# Minibinder substitutions against adenosylhomocysteine nucleosidase

The target is adenosylhomocysteine nucleosidase from Erysipelotrichaceae.

Target sequence: MIAVIAAMDLEVTAITEIMDRVCKHTHSGIDFYEGSIYDKELLVMKSGVGKGNAAMATTILMENYPIDAVINIGTAGGLREEQDILDAVVSERVVQYDMDTSAVDGEEGIGLYFDANQELLERCQQALEHLKVKVHCGLIASGDQFVARNDQLQMILTKFPQSVCAEMEAGAIAQVCTHYHKPFVVMRSLSDVAVKENSHMDFCEYAQKASERSAALCKELFR

Starting binder: SRLEAERAALREIKAANEAAMAELSQEEKEVYAQHELDKQALKDNGEDTPAGRKAVMITFNYHLKFGMFRFLEAQEAKISAEKRIAEITEALS

Computed backbone of the complex, before any changes:
């Protein structure tokens, strides 16, 4: 069974609307939507915001369902000048940039890293390319900060210069998946690009297009 | 009934977040307008330099990102309420 973990109900709704035989189950206050796409079984759920909520929700998932792989979807802030709003990021690696044990561990204690599954990355990349979406594969900077101020941005760019986007859940999801020995991949739709003047896009237009992207990706992945 | 009271409260939450989304969409327009004023101020003050333009860009991006986050939060709350309202309505039918 493949689990799709979204950050928001809008994304969950967009995916459940294209699923067959959807059944809702609740475990420990977390709602799970089980069903199929092209007769392939999947589970859709919401992580909540931040590392704590995401780790808790992902652990409850692992304890209640026989999960083979995890796909995390959501939004992220872009960190590269060649990116545009609604471009996709697919994880090669994820770093919890707000983990710093360097006082004890030296440079190896700067950030906590997790490797995404290479096969899942390639499947996401191919699916997004078929959907004619520009894809940026690389390092996702994940942490319990809404990255908006320049000091937050510069810390990430200085300490983790290979980061292609920033968001708040993928690091926790990756950590739980790694603990359970389950492969994962992260796909994020860019809500902004922090390092350049952004083109105009209405908030409502972005929300609709990002959720449609998430549903279209799932449909393509399960084809 | 208890379900009817819950549904009424959720309808209020839905309406409040719909109003917040509308207000935030209007504030988005104001962020764009302020950005044009900030760019003009750079020219007027003789600060239309790479450093000045970067500072104005960072401020503009901050306000847009903050507005987007608040809009998505309000939309999330609205959709959560709508789902629960639909569940209650079905249970009462």
């Amino acid at each position: 069974m493949i689990a799709v973990i979204a950050a928001m109900d809008l994304e969950v709704t967009a995916i459940t609307e294209i699923m067959d035989r959807v059944c809702k189950h609740t475990h420990s206050g977390i709602d799970f939507y089980e069903g199929s796409i092209y007769d392939k079984e999947l589970l859709v759920m919401k992580s909540g915001v931040g590392k704590g909520n995401a780790a808790m929700a992902t652990t409850i998932l692992m304890e209640n369902y026989p999960i083979d792989a995890v796909i995390n979807i959501g939004t992220a802030g872009g960190l590269r000048e060649e990116q545009d709003i609604l471009d996709a990021v697919v994880s090669e690696r994820v770093v919890q940039y707000d983990m710093d044990t360097s006082a004890v561990d030296g440079e190896e204690g700067i950030g906590l890293y997790f490797d995404a599954n290479q096969e899942l990355l390639e499947r996401c990349q191919q699916a997004l390319e078929h959907l004619k979406v520009k894809v940026h594969c690389g390092l996702i900077a994940s942490g319990d900060q809404f990255v908006a101020r320049n000091d937050q941005l510069q810390m990430i760019l200085t300490k983790f210069p290979q980061s292609v986007c920033a968001e708040m859940e993928a690091g926790a999801i990756a950590q739980v998946c790694t603990h359970y020995h389950k492969p994962f991949v992260v796909m994020r739709s860019l809500s902004d690009v922090a390092v350049k003047e952004n083109s105009h896009m209405d908030f409502c237009e972005y929300a609709q297009k990002a959720s449609e992207r998430s549903a279209a990706l799932c449909k393509e992945l399960f084809r | 009934s208890r379900l009817e009271a819950e549904r009424a409260a959720l309808r209020e939450i839905k309406a409040a977040n719909e109003a917040a989304m509308a207000e935030l969409s209007q504030e988005e327009k104001e962020v764009y307008a302020q950005h044009e004023l900030d760019k003009q101020a750079l020219k007027d003050n003789g600060e239309d330099t790479p450093a000045g333009r970067k500072a104005v860009m960072i401020t503009f991006n901050y306000h847009l990102k903050f507005g987007m986050f608040r809009f998505l939060e309000a939309q999330e709350a609205k959709i959560s309420a709508e789902k629960r309202i639909a569940e209650i309505t079905e249970a009462l039918s």

All structures and binding effects here are computed, and confirming them would take experiments.

## K65→R

Q: K65, in the binder's second helix, lies against target F146, V147 and A148, hydrogen-bonds to the V147 backbone and forms a salt bridge with D192. How does arginine compare?

A: The candidate ranks about level with the start, so K65 stays. Arginine loses the V147 packing but keeps both polar interactions, which may explain the tie.

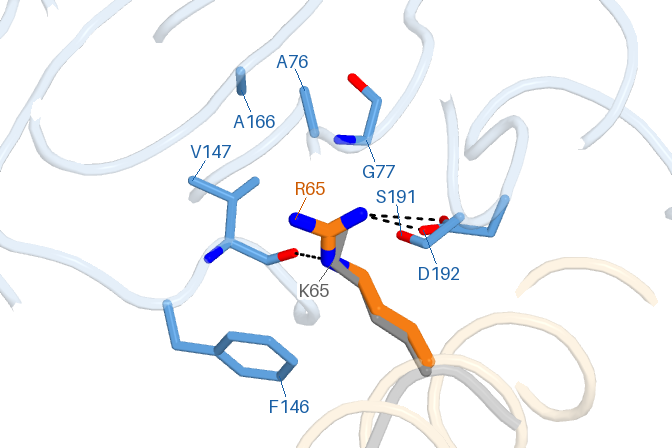
K65→R near target F146, V147 and D192, with the old side chain gray, the new one orange and target residues blue. These views use one predicted model apiece and draw its polar contacts as dashes; some don't hold up in repeat predictions, and the text doesn't count them.

## M68→Y

Q: Binder M68, in helix 2, rests against target F203 and Y206. What happens with tyrosine?

A: Predicted affinity hardly moves, and M68 is kept. Tyrosine adds target S191 to those partners, but binder K65 and L72 lose some packing, possibly offsetting the gain.

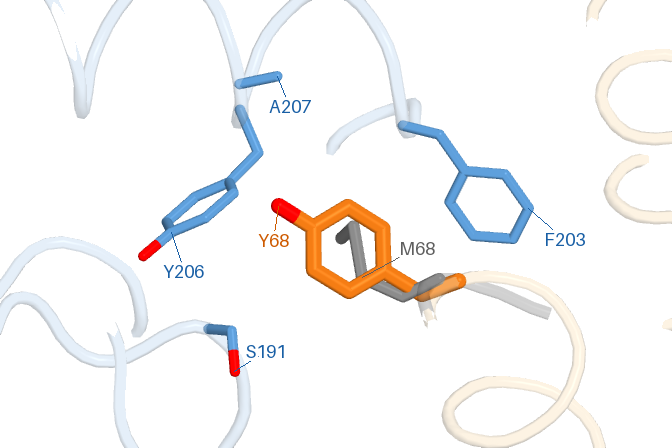
M68→Y beside target S191, F203 and Y206.

## Y62→F

Q: Binder Y62, in helix 2, touches target A148. Does removing its hydroxyl matter?

A: The substitution is predicted to be harmless, though it is not carried forward. Phenylalanine still meets A148, suggesting that the ring supplies this contact.

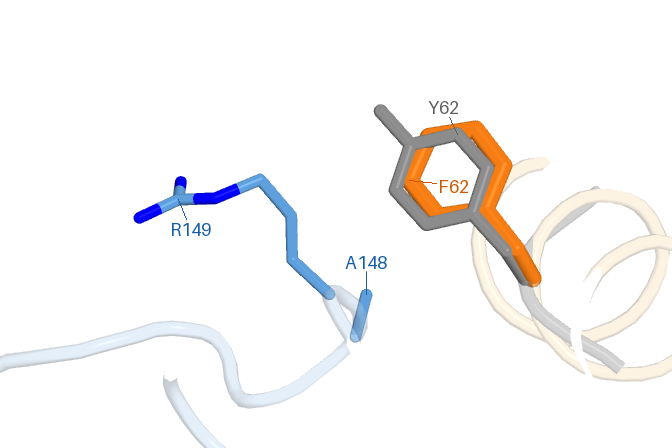
Y62→F next to target A148 and R149.

## K65→W

Q: Binder K65 pairs with target D192 and lies along the F146–A148 loop. How does tryptophan fare there?

A: It is predicted to weaken binding, so lysine remains. Tryptophan keeps much of the packing and hydrogen-bonds to D192, but the salt bridge and the bond to the V147 backbone disappear. This acidic site probably prefers a positive partner.

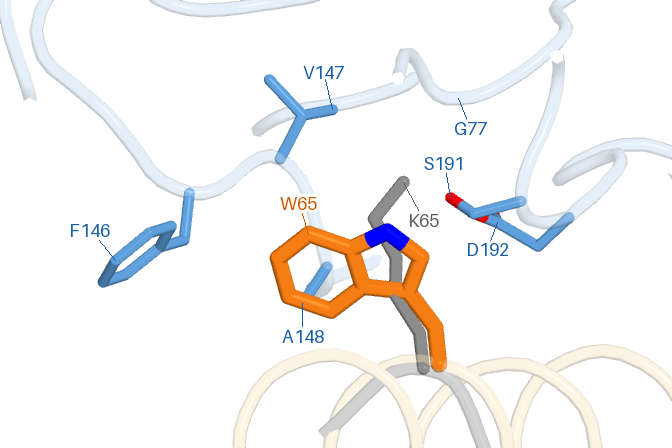
K65→W among target F146, V147, A148 and D192.

## E28→Q

Q: Binder E28, in helix 1, contacts target D202 and F203 and hydrogen-bonds to the F203 backbone. What does glutamine do?

A: Predicted affinity increases, making this the best design so far, and Q28 is carried forward. The amide keeps those contacts and adds a hydrogen bond to the backbone of target M201. It also removes a negative charge beside D202, so less repulsion and the extra bond may both contribute.

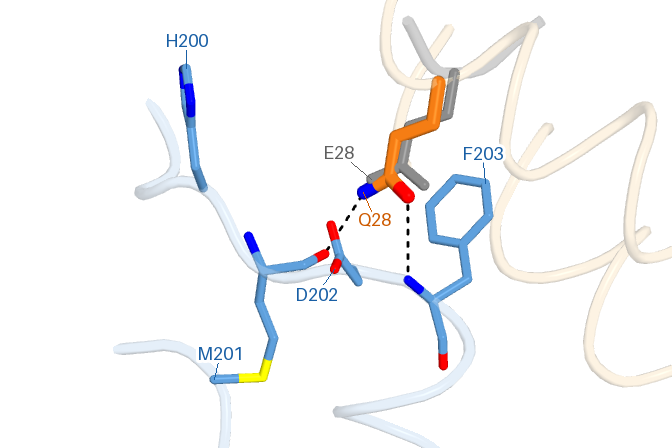
E28→Q alongside target M201, D202 and F203.

## I79→M

Q: In the best design so far, I79 of helix 2 touches target L10. What is the effect of methionine?

A: The ranking is essentially unchanged, and I79 stays. Methionine reaches target D9 as well as L10, while binder K83 loses its hydrogen bond to target T13. The gains and losses may balance.

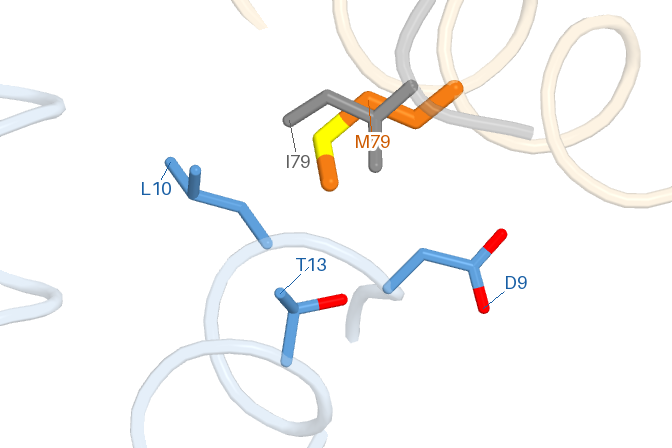
I79→M near target D9, L10 and T13.

## L64→F

Q: Binder L64, in helix 2, only grazes target N198 and F203. How does an aromatic ring compare?

A: It is predicted to be harmless but no improvement, so L64 remains. Phenylalanine fits against target I85, D192, N198 and F203, while binder Q28 loses its D202 packing and its bond to the F203 backbone. One set of contacts seems to be traded for another.

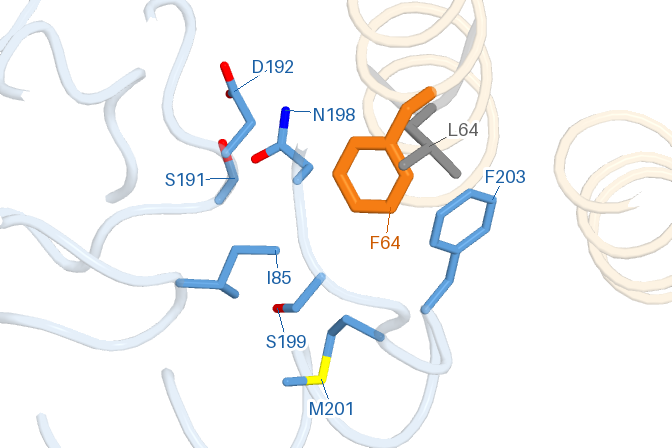
L64→F among target I85, D192, N198 and F203.

## Y32→K

Q: Binder Y32, in helix 1, leans on target H200 and hydrogen-bonds to the M201 backbone. What follows from placing lysine here?

A: This candidate ranks worse and is set aside. Lysine touches H200 and bonds to its backbone, but the M201 bond is gone. A flexible chain is probably a poor replacement for a rigid ring and its hydroxyl.

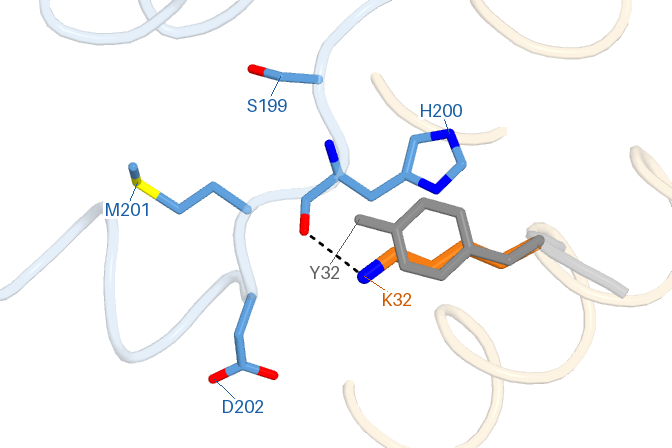
Y32→K beside target H200 and M201.

## E76→R

Q: Binder E76, in helix 2, touches target M8 and the similarly charged D9, bonds to the D9 backbone and forms a salt bridge with K46. What does reversing its charge do?

A: Predicted affinity stays about the same, and E76 is retained. Arginine only brushes D9 and K46, without the salt bridge or backbone bond. The contacts do not explain why this costs so little.

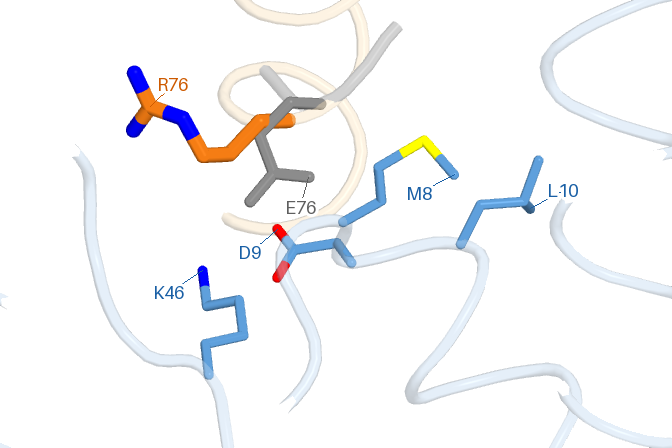
E76→R near target M8, D9 and K46.

## E76→L

Q: What if leucine replaces binder E76, with its M8 contact, D9 backbone bond and K46 salt bridge on the target?

A: The substitution is predicted to destabilize the complex greatly and is dropped. Leucine keeps only packing against D9. Lost bonds alone are an unlikely cause, since arginine loses them too. A nonpolar group beside charged D9 and K46 may be the larger problem.

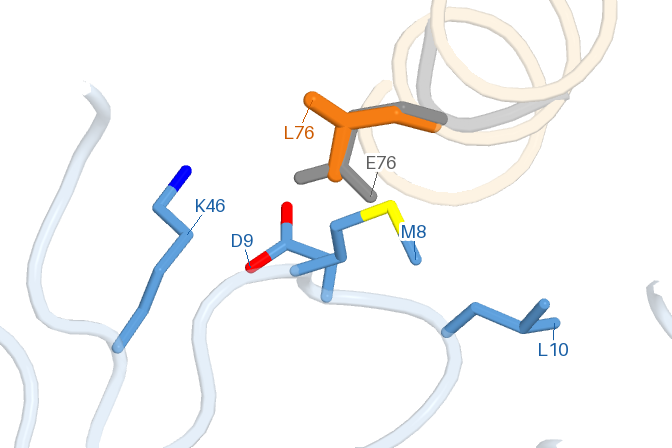
E76→L beside target M8, D9 and K46.

## K65→R

Q: With Q28 in place, binder K65 contacts target F146 and V147, bonds to the V147 backbone and pairs with D192. How does arginine fare in this setting?

A: Predicted affinity decreases, so K65 stays. Arginine keeps the salt bridge and backbone bond, adds a bond to the A148 backbone and reaches target A194. These contacts explain neither the decline nor the difference from the earlier tie.

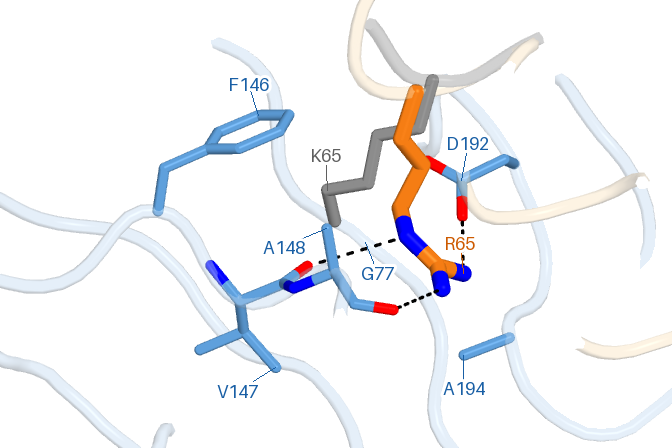
K65→R among target V147, A148, D192 and A194.

## Y32→R

Q: Binder Y32 meets target H200 and bonds to the M201 backbone. What does arginine do here?

A: It is predicted to be harmful, and tyrosine remains. Arginine touches and hydrogen-bonds to H200 but, like lysine, loses the M201 bond. The missing bond, the missing ring or the added charge could each be responsible.

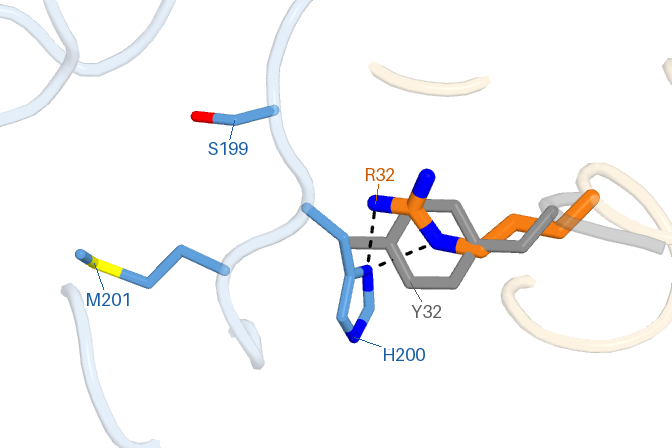
Y32→R next to target S199, H200 and M201.

## I79→V

Q: Binder I79 sits against target L10. Does shortening it to valine matter?

A: The candidate ranks level with the best design so far and is not adopted. Valine contacts target D9 and L10, as methionine does, so this position appears to accept hydrophobic side chains of several shapes.

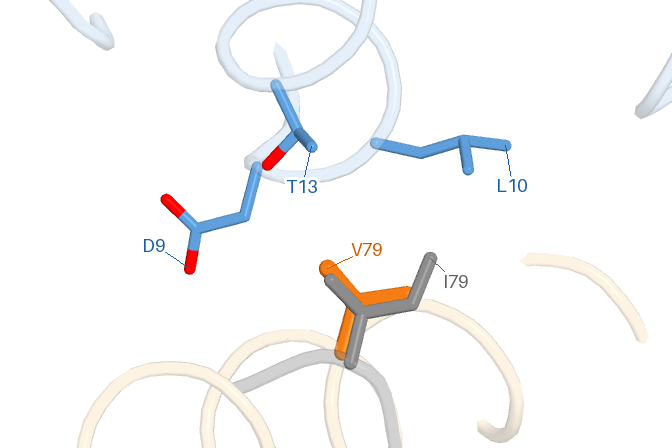
I79→V near target D9, L10 and T13.

## Q28→W

Q: Binder Q28 touches target D202 and F203 and bonds to the backbones of M201 and F203. How does tryptophan compare?

A: Predicted affinity decreases sharply, so Q28 stays. Tryptophan lies against target H200 and F203 but makes neither backbone bond, and binder Y32 also loses its bond to M201. The bulky ring probably disrupts how both binder residues hold this loop.

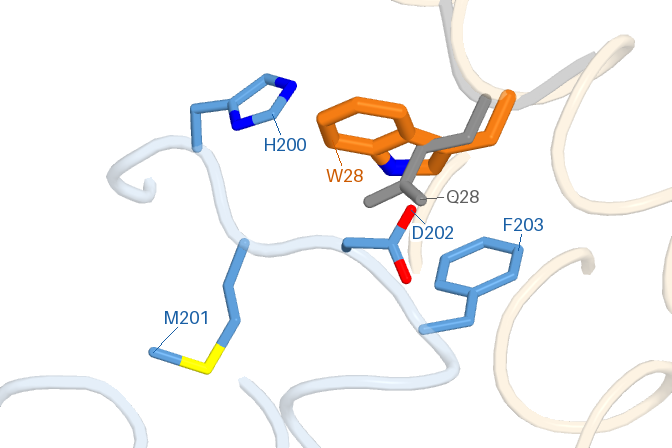
Q28→W alongside target H200, M201 and F203.

## E76→D

Q: Binder E76 touches target M8 and D9, bonds to the D9 backbone and pairs with K46. What happens with a shorter acid?

A: Aspartate is predicted to strengthen binding, and D76 joins Q28 in the best design so far. It gives up M8 but keeps the backbone bond and salt bridge, and remains near the charge of D9. A shorter chain may make these bonds with less loss of flexibility, though the contacts do not establish that.

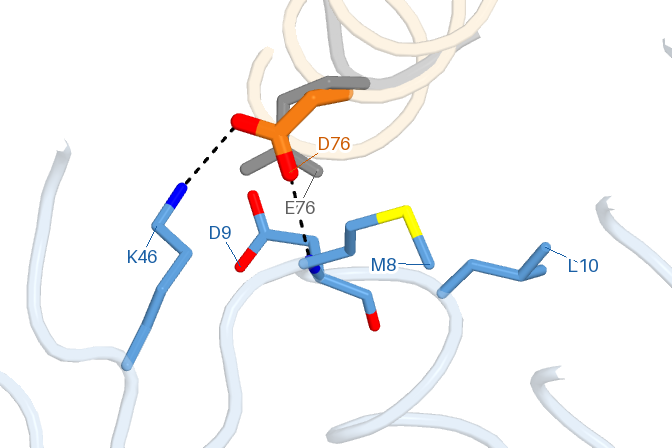
E76→D near target M8, D9 and K46.

## F71→A

Q: Binder F71, in helix 2, rests on target F203 and C204. What is the effect of alanine?

A: The candidate ranks worse, and F71 is kept. Alanine still touches F203 but no longer reaches C204, so it probably buries less of this hydrophobic patch.

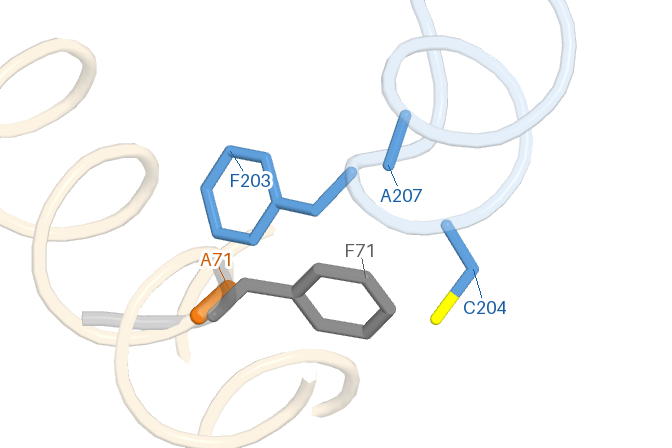
F71→A beside target F203, C204 and A207.

## The resulting design

The best design overall carries E28→Q and E76→D. It ranks far better than the start, and its interface is predicted with confidence.

Final binder: SRLEAERAALREIKAANEAAMAELSQEQKEVYAQHELDKQALKDNGEDTPAGRKAVMITFNYHLKFGMFRFLEAQDAKISAEKRIAEITEALS

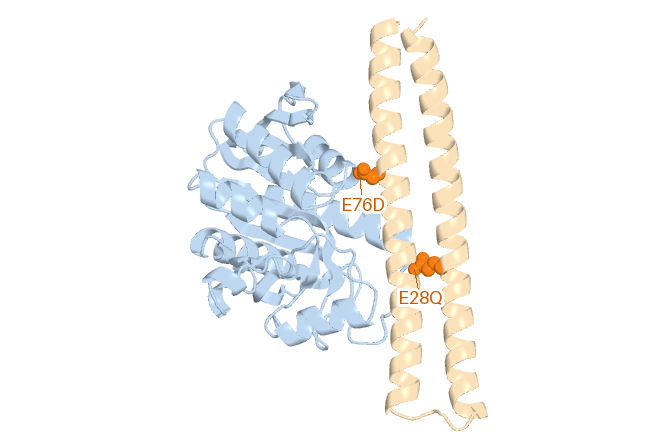
The final complex, with the target pale blue, the binder pale orange and side chains that differ from the start as orange spheres.

## What this target wants from a binder

On binder helix 1, the predictions favor a neutral amide at 28 and tyrosine at 32, both bonding to the backbone of the target's M201–F203 stretch. On helix 2, they favor lysine at 65 facing target D192, a large hydrophobic ring at 71 over F203 and C204, and a short acid at 76 linking the D9 backbone and K46. Binder positions 62, 64, 68 and 79 tolerate the hydrophobic or aromatic alternatives tried, without predicted gain.

The predictions argue against glutamate or especially tryptophan at 28, positive side chains at 32, tryptophan at 65, alanine at 71 and leucine at 76. Arginine at 65 is at best neutral, and ranks worse alongside Q28.